A glutamate on a β-strand, able to offer a partner both its backbone and its negative charge, marks this site on an IPExxxVDY family protein from Tunicatimonas. The binder is a nanobody, numbered sequentially along its chain, as is the target. All structures and binding effects here are computational predictions, with no experimental measurement behind them.

Target sequence: MRTSLDISFQYDFVLFGINSPVKEYKLAWLLNQTCICHFKKDQDITLNKDGAATVSFTHYRYQRASQVWRLLENRPSESGLPDIYLMPELSEWNFLLWLHDPGEHISLSQLQQNLKTIPDIESFSQISVDLLANKDNLLF

Starting nanobody: QVQLVESGGGLVQPRGSLRLSCAASGFTIDNYRLSWYRQAPGKEREMVSTISISGSTTNYSDSVKGRFTISRDNAKNTVYLHMNSLKPEDTAVYYCNAGGGRFSPWGQGTQVTVSS

A model of the two together, with the target as the first chain:
């Protein structure tokens, strides 16, 4: 029984795709220097894929009051694995920036301006979350 | 459909100039680093130039530095390569790309031929 549509207010988050050639720890550090946040390594996100053991995806988390931000690697943390994605429909993005800010004071336009200044970011885009087939993978 | 279409190539004499254009459709270039590559016959595709998302940082391969200038016009959804002091060694098919090649497919490119 899926209740994601029935409790849509619990999925009130903003999602960005980010392409960057740097490692996840470097991107987290760059975001901390630029975007007024303090990402720290958190427990990996794990999925159980058909015919394979648990697959893990690197995860950094920042929390301040009611704000929670997550930086997620969209490809597995272990190298050499096949093209298994946290969000397969978003395979063109190797990182996902997940933002929940219900008491919100962060400007999304200011966040995007800050992202533009990071030379190691090759591209980014806000992602519409309404039609994501694998949205349950992003419920924390 | 995401597409980048190169144009402006042609036959030019040594020390001549050309301006290449690359028009994007199906997306806006605003949040993408943009690049020009080239491929001569029998050679691998090589980077020529890049321009950052903000437009404030440009990079050039050593072979074109000082002669080529990359620019972007987000309002026209277009990236340019101004090519001056052309040499026979610049003969190649030129391609543009967005997001380090990860996002957009390669187009057919535009042929630049520098005659002897």
């Amino acid at each position: 029984m899926r209740t994601s549509l029935d409790i849509s207010f619990q999925y009130d988050f903003v999602l960005f795709g980010i392409n960057s050639p740097v490692k996840e720890y470097k991107l987290a550090w760059l975001l901390n220097q630029t975007c007024i946040c303090h990402f720290k390594k958190d427990q990996d996100i794990t999925l159980n894929k058909d015919g394979a053991a648990t697959v893990s995806f690197t995860h950094y988390r920042y929390q301040r009051a009611s704000q929670v931000w997550r930086l997620l690697e969209n490809r597995p943390s272990e190298s050499g694995l096949p093209d298994i994605y946290l969000m397969p429909e978003l395979s063109e993005w190797n990182f996902l920036l997940w933002l929940h800010d219900p008491g919100e004071h962060i400007s999304l336009s200011q966040l995007q301006q800050n992202l533009k200044t990071i030379p190691d970011i090759e591209s980014f885009s806000q992602i519409s979350v309404d039609l994501l087939a694998n949205k349950d993978n992003l419920l924390f | 459909q995401v597409q980048l279409v190169e144009s402006g190539g042609g036959l030019v004499q040594p020390r001549g100039s050309l301006r290449l254009s690359c028009a994007a459709s199906g997306f806006t270039i605003d949040n993408y680093r943009l690049s020009w590559y080239r491929q001569a016959p029998g050679k691998e595709r090589e980077m020529v130039s890049t321009i950052s998302i903000s437009g404030s940082t440009t990079n050039y391969s050593d072979s074109v530095k000082g002669r080529f200038t990359i620019s972007r016009d987000n309002a026209k959804n277009t990236v340019y390569l101004h090519m001056n002091s052309l040499k026979p060694e610049d003969t190649a098919v030129y391609y543009c790309n967005a997001g380090g090649g990860r996002f957009s497919p390669w187009g057919q490119g535009t042929q630049v031929t520098v005659s002897s």

At the outset, the nanobody's CDR1 lies along the target strand running from Glu122 to Phe124. Its CDR2 residue Ile53 rests against the target's Lys116, Ile121 and Phe124, while Arg102 of CDR3 meets the target's Asn19 and forms a salt bridge with Glu122. This design is the first running best.

The first design carries Y32L/S54Q/G99I. The binder's Tyr32 rests on the target's Ser123, Ser54 grazes Lys116, and Gly99 brushes Glu122 and Ser123. The variant is predicted to be a much weaker hit than the running best. It cannot be placed reliably on the target, and no single mutation can be blamed.

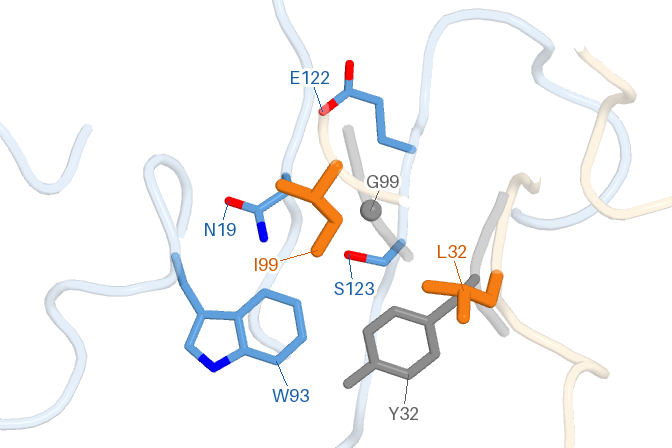
Y32L and G99I near the target's Glu122 and Ser123, with old side chains gray, new ones orange and target residues blue. In every panel, a dashed line is a polar contact in that particular model; only those that persist from model to model count as bonds in the text.

Next comes N31L/R33W/G100Y. The binder's Asn31 and Arg33 form backbone hydrogen bonds with the target's Phe124 and Glu122, respectively; Arg33 also makes a salt bridge to Glu122, which Gly100 grazes. This is likely a far poorer binder than the running best. Its placement is uncertain, and lost charge pairing or added bulk could each contribute.

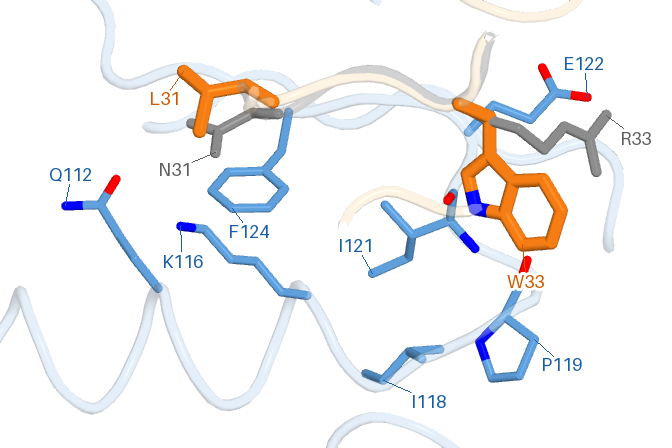
N31L and R33W, laid onto the earlier design's pose, near the target's Glu122 and Phe124.

N31F changes only the CDR1 asparagine, which both leans on the target's Phe124 and bonds to its backbone. The mutation is a large predicted setback for binding. No dependable complex emerges, suggesting that an aromatic neighbour is not reason enough to add a ring.

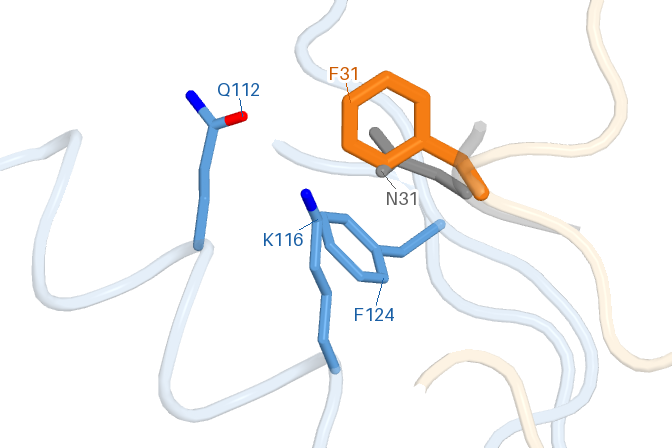
N31F beside the target's Gln112, Lys116 and Phe124.

N31M puts a flexible, nonpolar chain at the same contact with Phe124. The computed affinity is lower than that of the running best. The binding geometry is again unresolved; methionine may lack something that the compact, polar amide supplies.

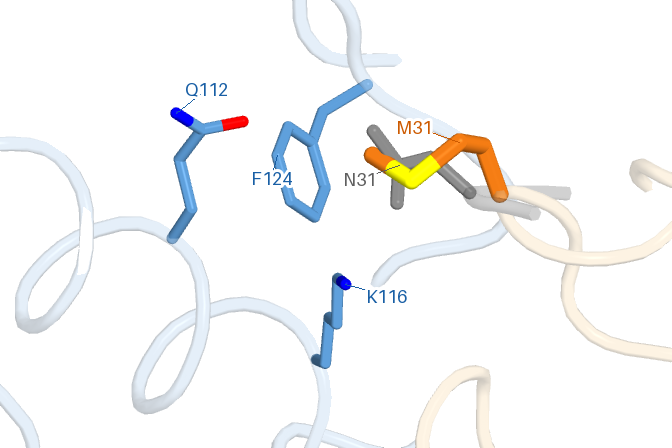
N31M with the target's Gln112, Lys116 and Phe124.

S54W replaces the CDR2 serine that lightly touches Lys116, on a target helix. The variant is expected to fall far short of the running best. It has no well-defined position on the target, perhaps because the indole is too bulky here.

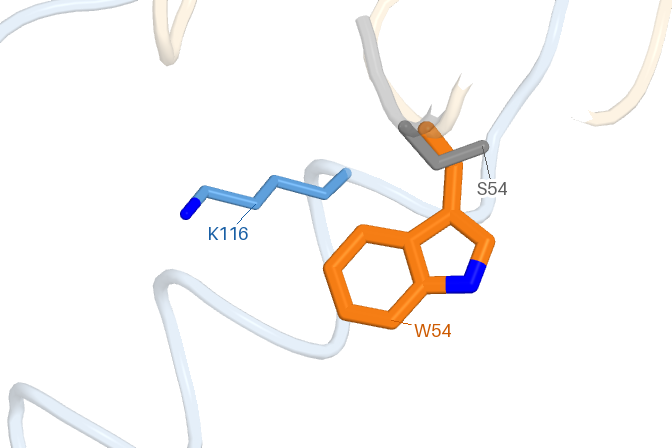
S54W next to the target's Lys116.

G99R adds a long, positive side chain to CDR3, where glycine skims the target's Glu122 and Ser123. The design is predicted to be a weaker hit than the running best. Arginine only skims the same residues and forms no salt bridge, so it seems to add bulk and charge without return.

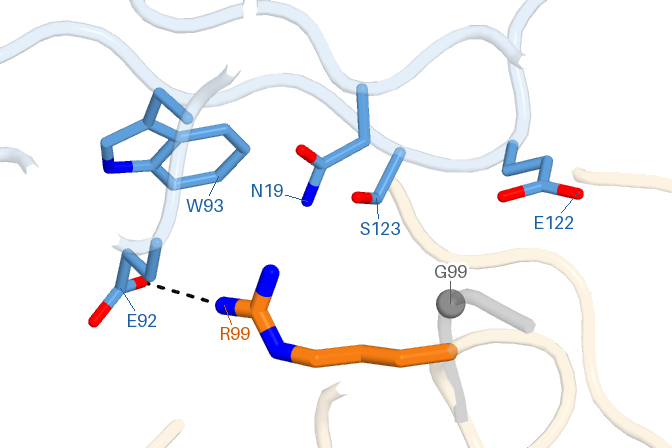
G99R near the target's Glu122 and Ser123.

N31S shortens the residue lying against the target's Phe124 while keeping it polar. The prediction is a poorer binder than the running best. No trustworthy arrangement is found, which suggests that polarity alone cannot substitute for asparagine's shape.

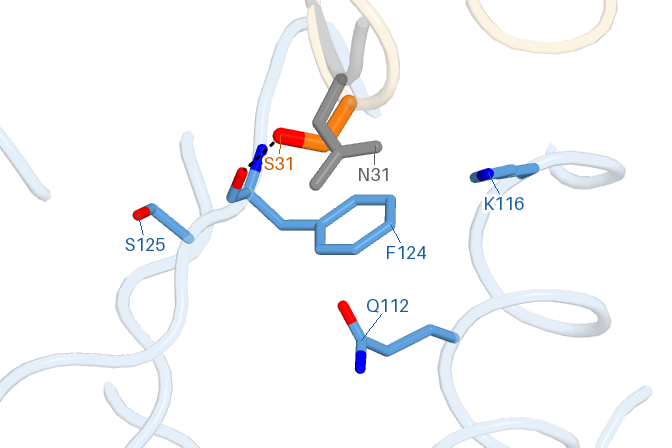
N31S among the target's Gln112, Lys116, Phe124 and Ser125.

S54D introduces a negative charge where serine grazes the target's Lys116. It is a predicted improvement for binding, and the design becomes the running best. Asp54 now sits firmly against Lys116. No salt bridge is evident, but a short acidic side chain plausibly suits the lysine's positive surroundings better than serine or tryptophan does.

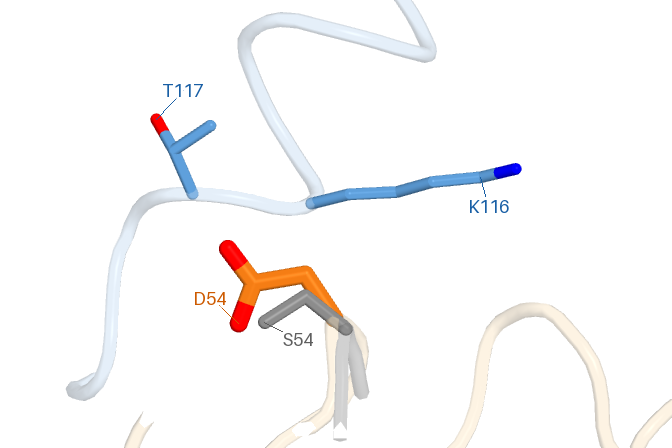
S54D beside the target's Lys116 and Thr117.

N31M/D54S/R102H alters all three CDRs. In the running best, Asn31 bonds to the target's Phe124, Asp54 contacts Lys116, and Arg102 now lies near the like-charged Arg75. The modelled affinity is much lower, and the complex is poorly defined. Methionine at 31 and serine at 54 have each fared worse in single comparisons, so little can be learned about histidine.

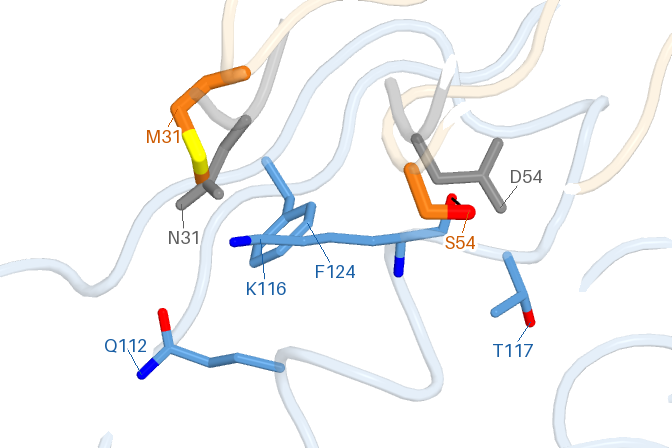
N31M and D54S near the target's Lys116 and Phe124.

I53M replaces the branched CDR2 side chain nestled against the target's Lys116, Ile121 and Phe124. The variant is expected to fall short of the running best. Methionine keeps these partners and reaches Glu122 and Ser123 too, but Asp54 loses its hold on Lys116. Wider reach apparently does not compensate for disturbing a neighbour.

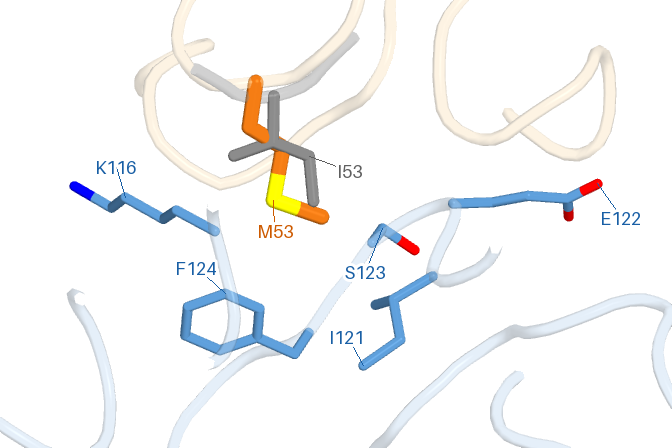
I53M against the target's Lys116 and Ile121 through Phe124.

R33K retains the positive charge of the CDR1 residue that meets the target's Glu122 through a backbone hydrogen bond, close contact and a salt bridge. The design is predicted to be a stronger hit and becomes the running best, now carrying R33K/S54D. Lysine preserves the backbone bond and close contact, but the salt bridge is absent, so the contacts do not explain the gain.

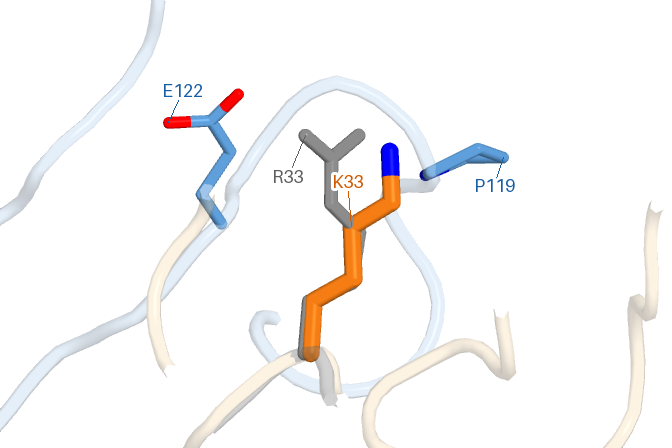
R33K with the target's Pro119 and Glu122.

In D30N/Y32R/R102W, the binder gives up Asp30, which grazes the target's Lys116; Tyr32, which rests on Ser123; and Arg102, now loosely touching Asn19, Glu92, Asn94 and Glu122. This is likely a far poorer binder than the running best. Asn30 makes no lasting contact, Arg32 stays on Ser123, and Trp102 lies against Ser91 and Glu92 in a target loop. The loss cannot be assigned to one mutation.

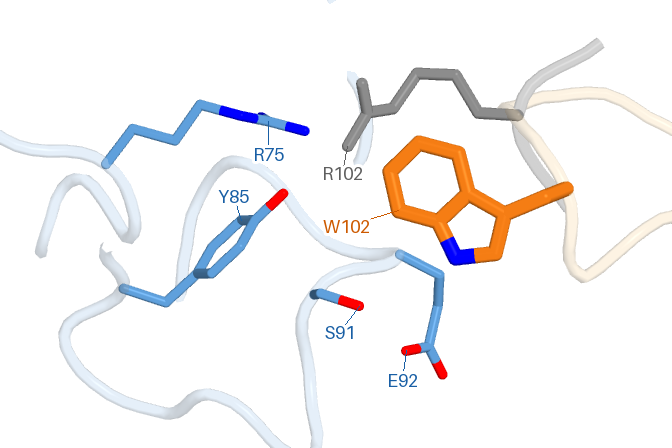
R102W near the target's Ser91 and Glu92, with the old binder laid onto the new pose.

Y32L, now made alone, exchanges the ring resting on the target's Ser123 for a branched aliphatic group. It is a large predicted setback for binding. Leucine still meets Ser123, and the binder's Phe103 gains contact with the target's Trp93, so the contacts leave the loss unexplained. Tyrosine's ring may help support CDR1.

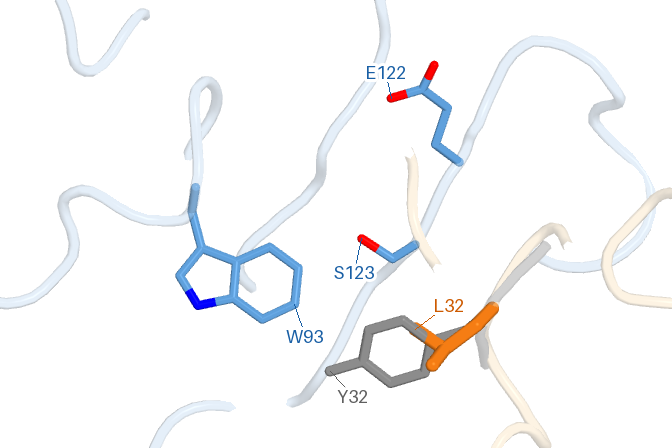
Y32L near the target's Trp93, Glu122 and Ser123.

G99P stiffens CDR3 where glycine brushes the target's Glu122 and Ser123. The computed affinity is about the same, and the running best is retained. Pro99 and Ile53 both settle against Glu122, and Arg102 forms a salt bridge with the target's Glu92. A compact residue seems tolerated, although the added contacts bring no clear advantage.

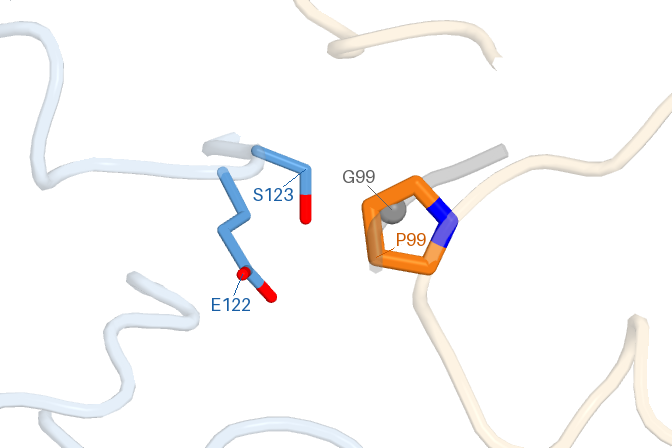
G99P beside the target's Glu122 and Ser123.

N31Y places a phenol ring where asparagine meets the target's Phe124. The variant is expected to fall well short of the running best. Tyrosine keeps the backbone bond and contact with Phe124, hydrogen-bonds to Gln112 and leans on Lys116. These contacts do not account for the loss, which echoes the other replacements of Asn31.

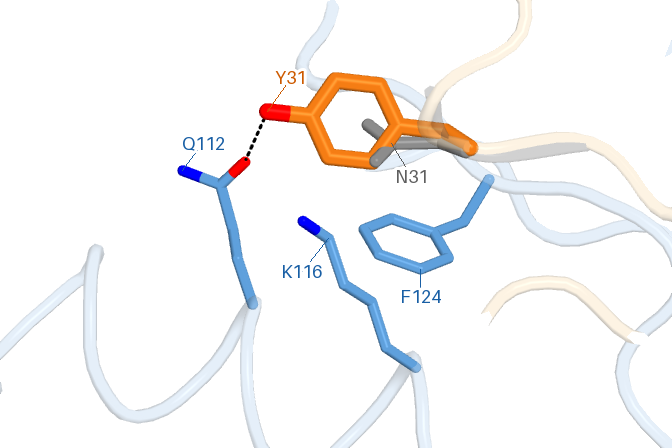
N31Y among the target's Gln112, Lys116 and Phe124.

G99S/G100F/F103N reworks CDR3. Both glycines graze the target's Glu122, Gly99 also brushes Ser123, and Phe103 has no persistent target contact. The design is predicted to be a stronger hit and becomes the running best. Ser99 lies against Glu122 and makes hydrogen bonds involving backbone with Asn19 and Ser123. Phe100 only skims Asn19 and Glu92, and Asn103 has no steady partner. Elsewhere, Lys33 gains a salt bridge to Glu122, and Arg102 settles against Ser91 and Glu92. The loop may be better seated, but the credit belongs to the mutations jointly.

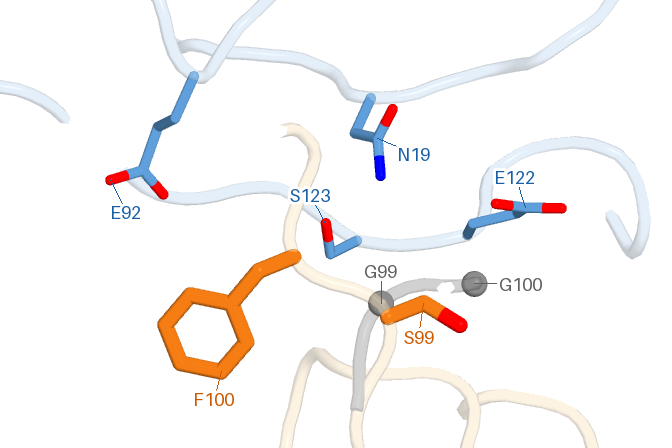
G99S and G100F near the target's Asn19, Glu92, Glu122 and Ser123.

N31P constrains the CDR1 backbone where asparagine bonds to and rests on the target's Phe124. The prediction is a far poorer binder than the running best. The backbone hydrogen bond survives, but the close fit against Phe124 is gone, again suggesting that asparagine contributes more than its backbone.

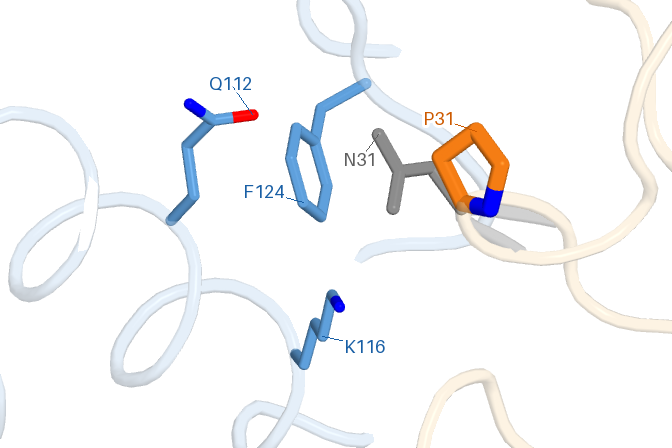
N31P with the target's Gln112, Lys116 and Phe124.

The best design overall carries R33K/S54D/G99S/G100F/F103N. It is predicted to bind far better than the starting nanobody, and its interface is modelled with confidence.

Final nanobody: QVQLVESGGGLVQPRGSLRLSCAASGFTIDNYKLSWYRQAPGKEREMVSTISIDGSTTNYSDSVKGRFTISRDNAKNTVYLHMNSLKPEDTAVYYCNASFGRNSPWGQGTQVTVSS

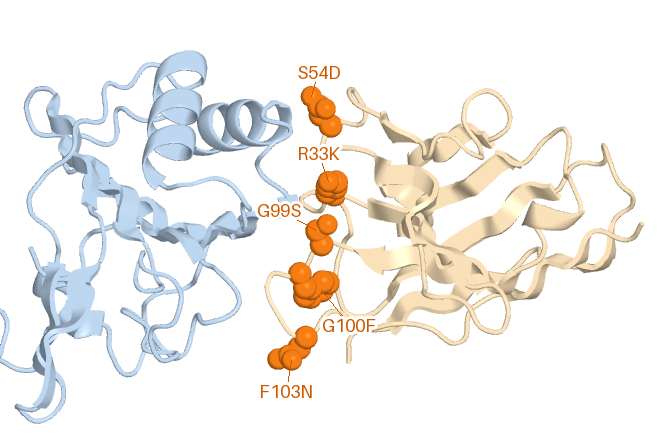
The whole final complex, with the target pale blue, the binder pale orange and side chains that differ from the start shown as orange spheres.

For this target, the predictions favor a CDR1 that pairs its backbone with the strand from Glu122 to Phe124. The binder is best served by asparagine at 31 against Phe124, tyrosine at 32 over Ser123, and lysine at 33 facing Glu122. In CDR2, they favor a branched, hydrophobic Ile53 against the target's Lys116, Ile121 and Phe124, with a short, acidic Asp54 beside Lys116. In CDR3, the preferred arrangement has a small, polar Ser99 bonding to the target's Asn19 and Ser123, tested only together with Phe100 and Asn103. Alongside them, Arg102 hydrogen-bonds to the target's Tyr85 and rests on Ser91 and Glu92.

The predictions argue against replacing Asn31, whether with larger, smaller or more rigid residues, and against leucine at 32, methionine at 53, tryptophan at 54 and arginine at 99. Extra contacts alone are a poor guide here, since several designs gain them without any rise in predicted affinity.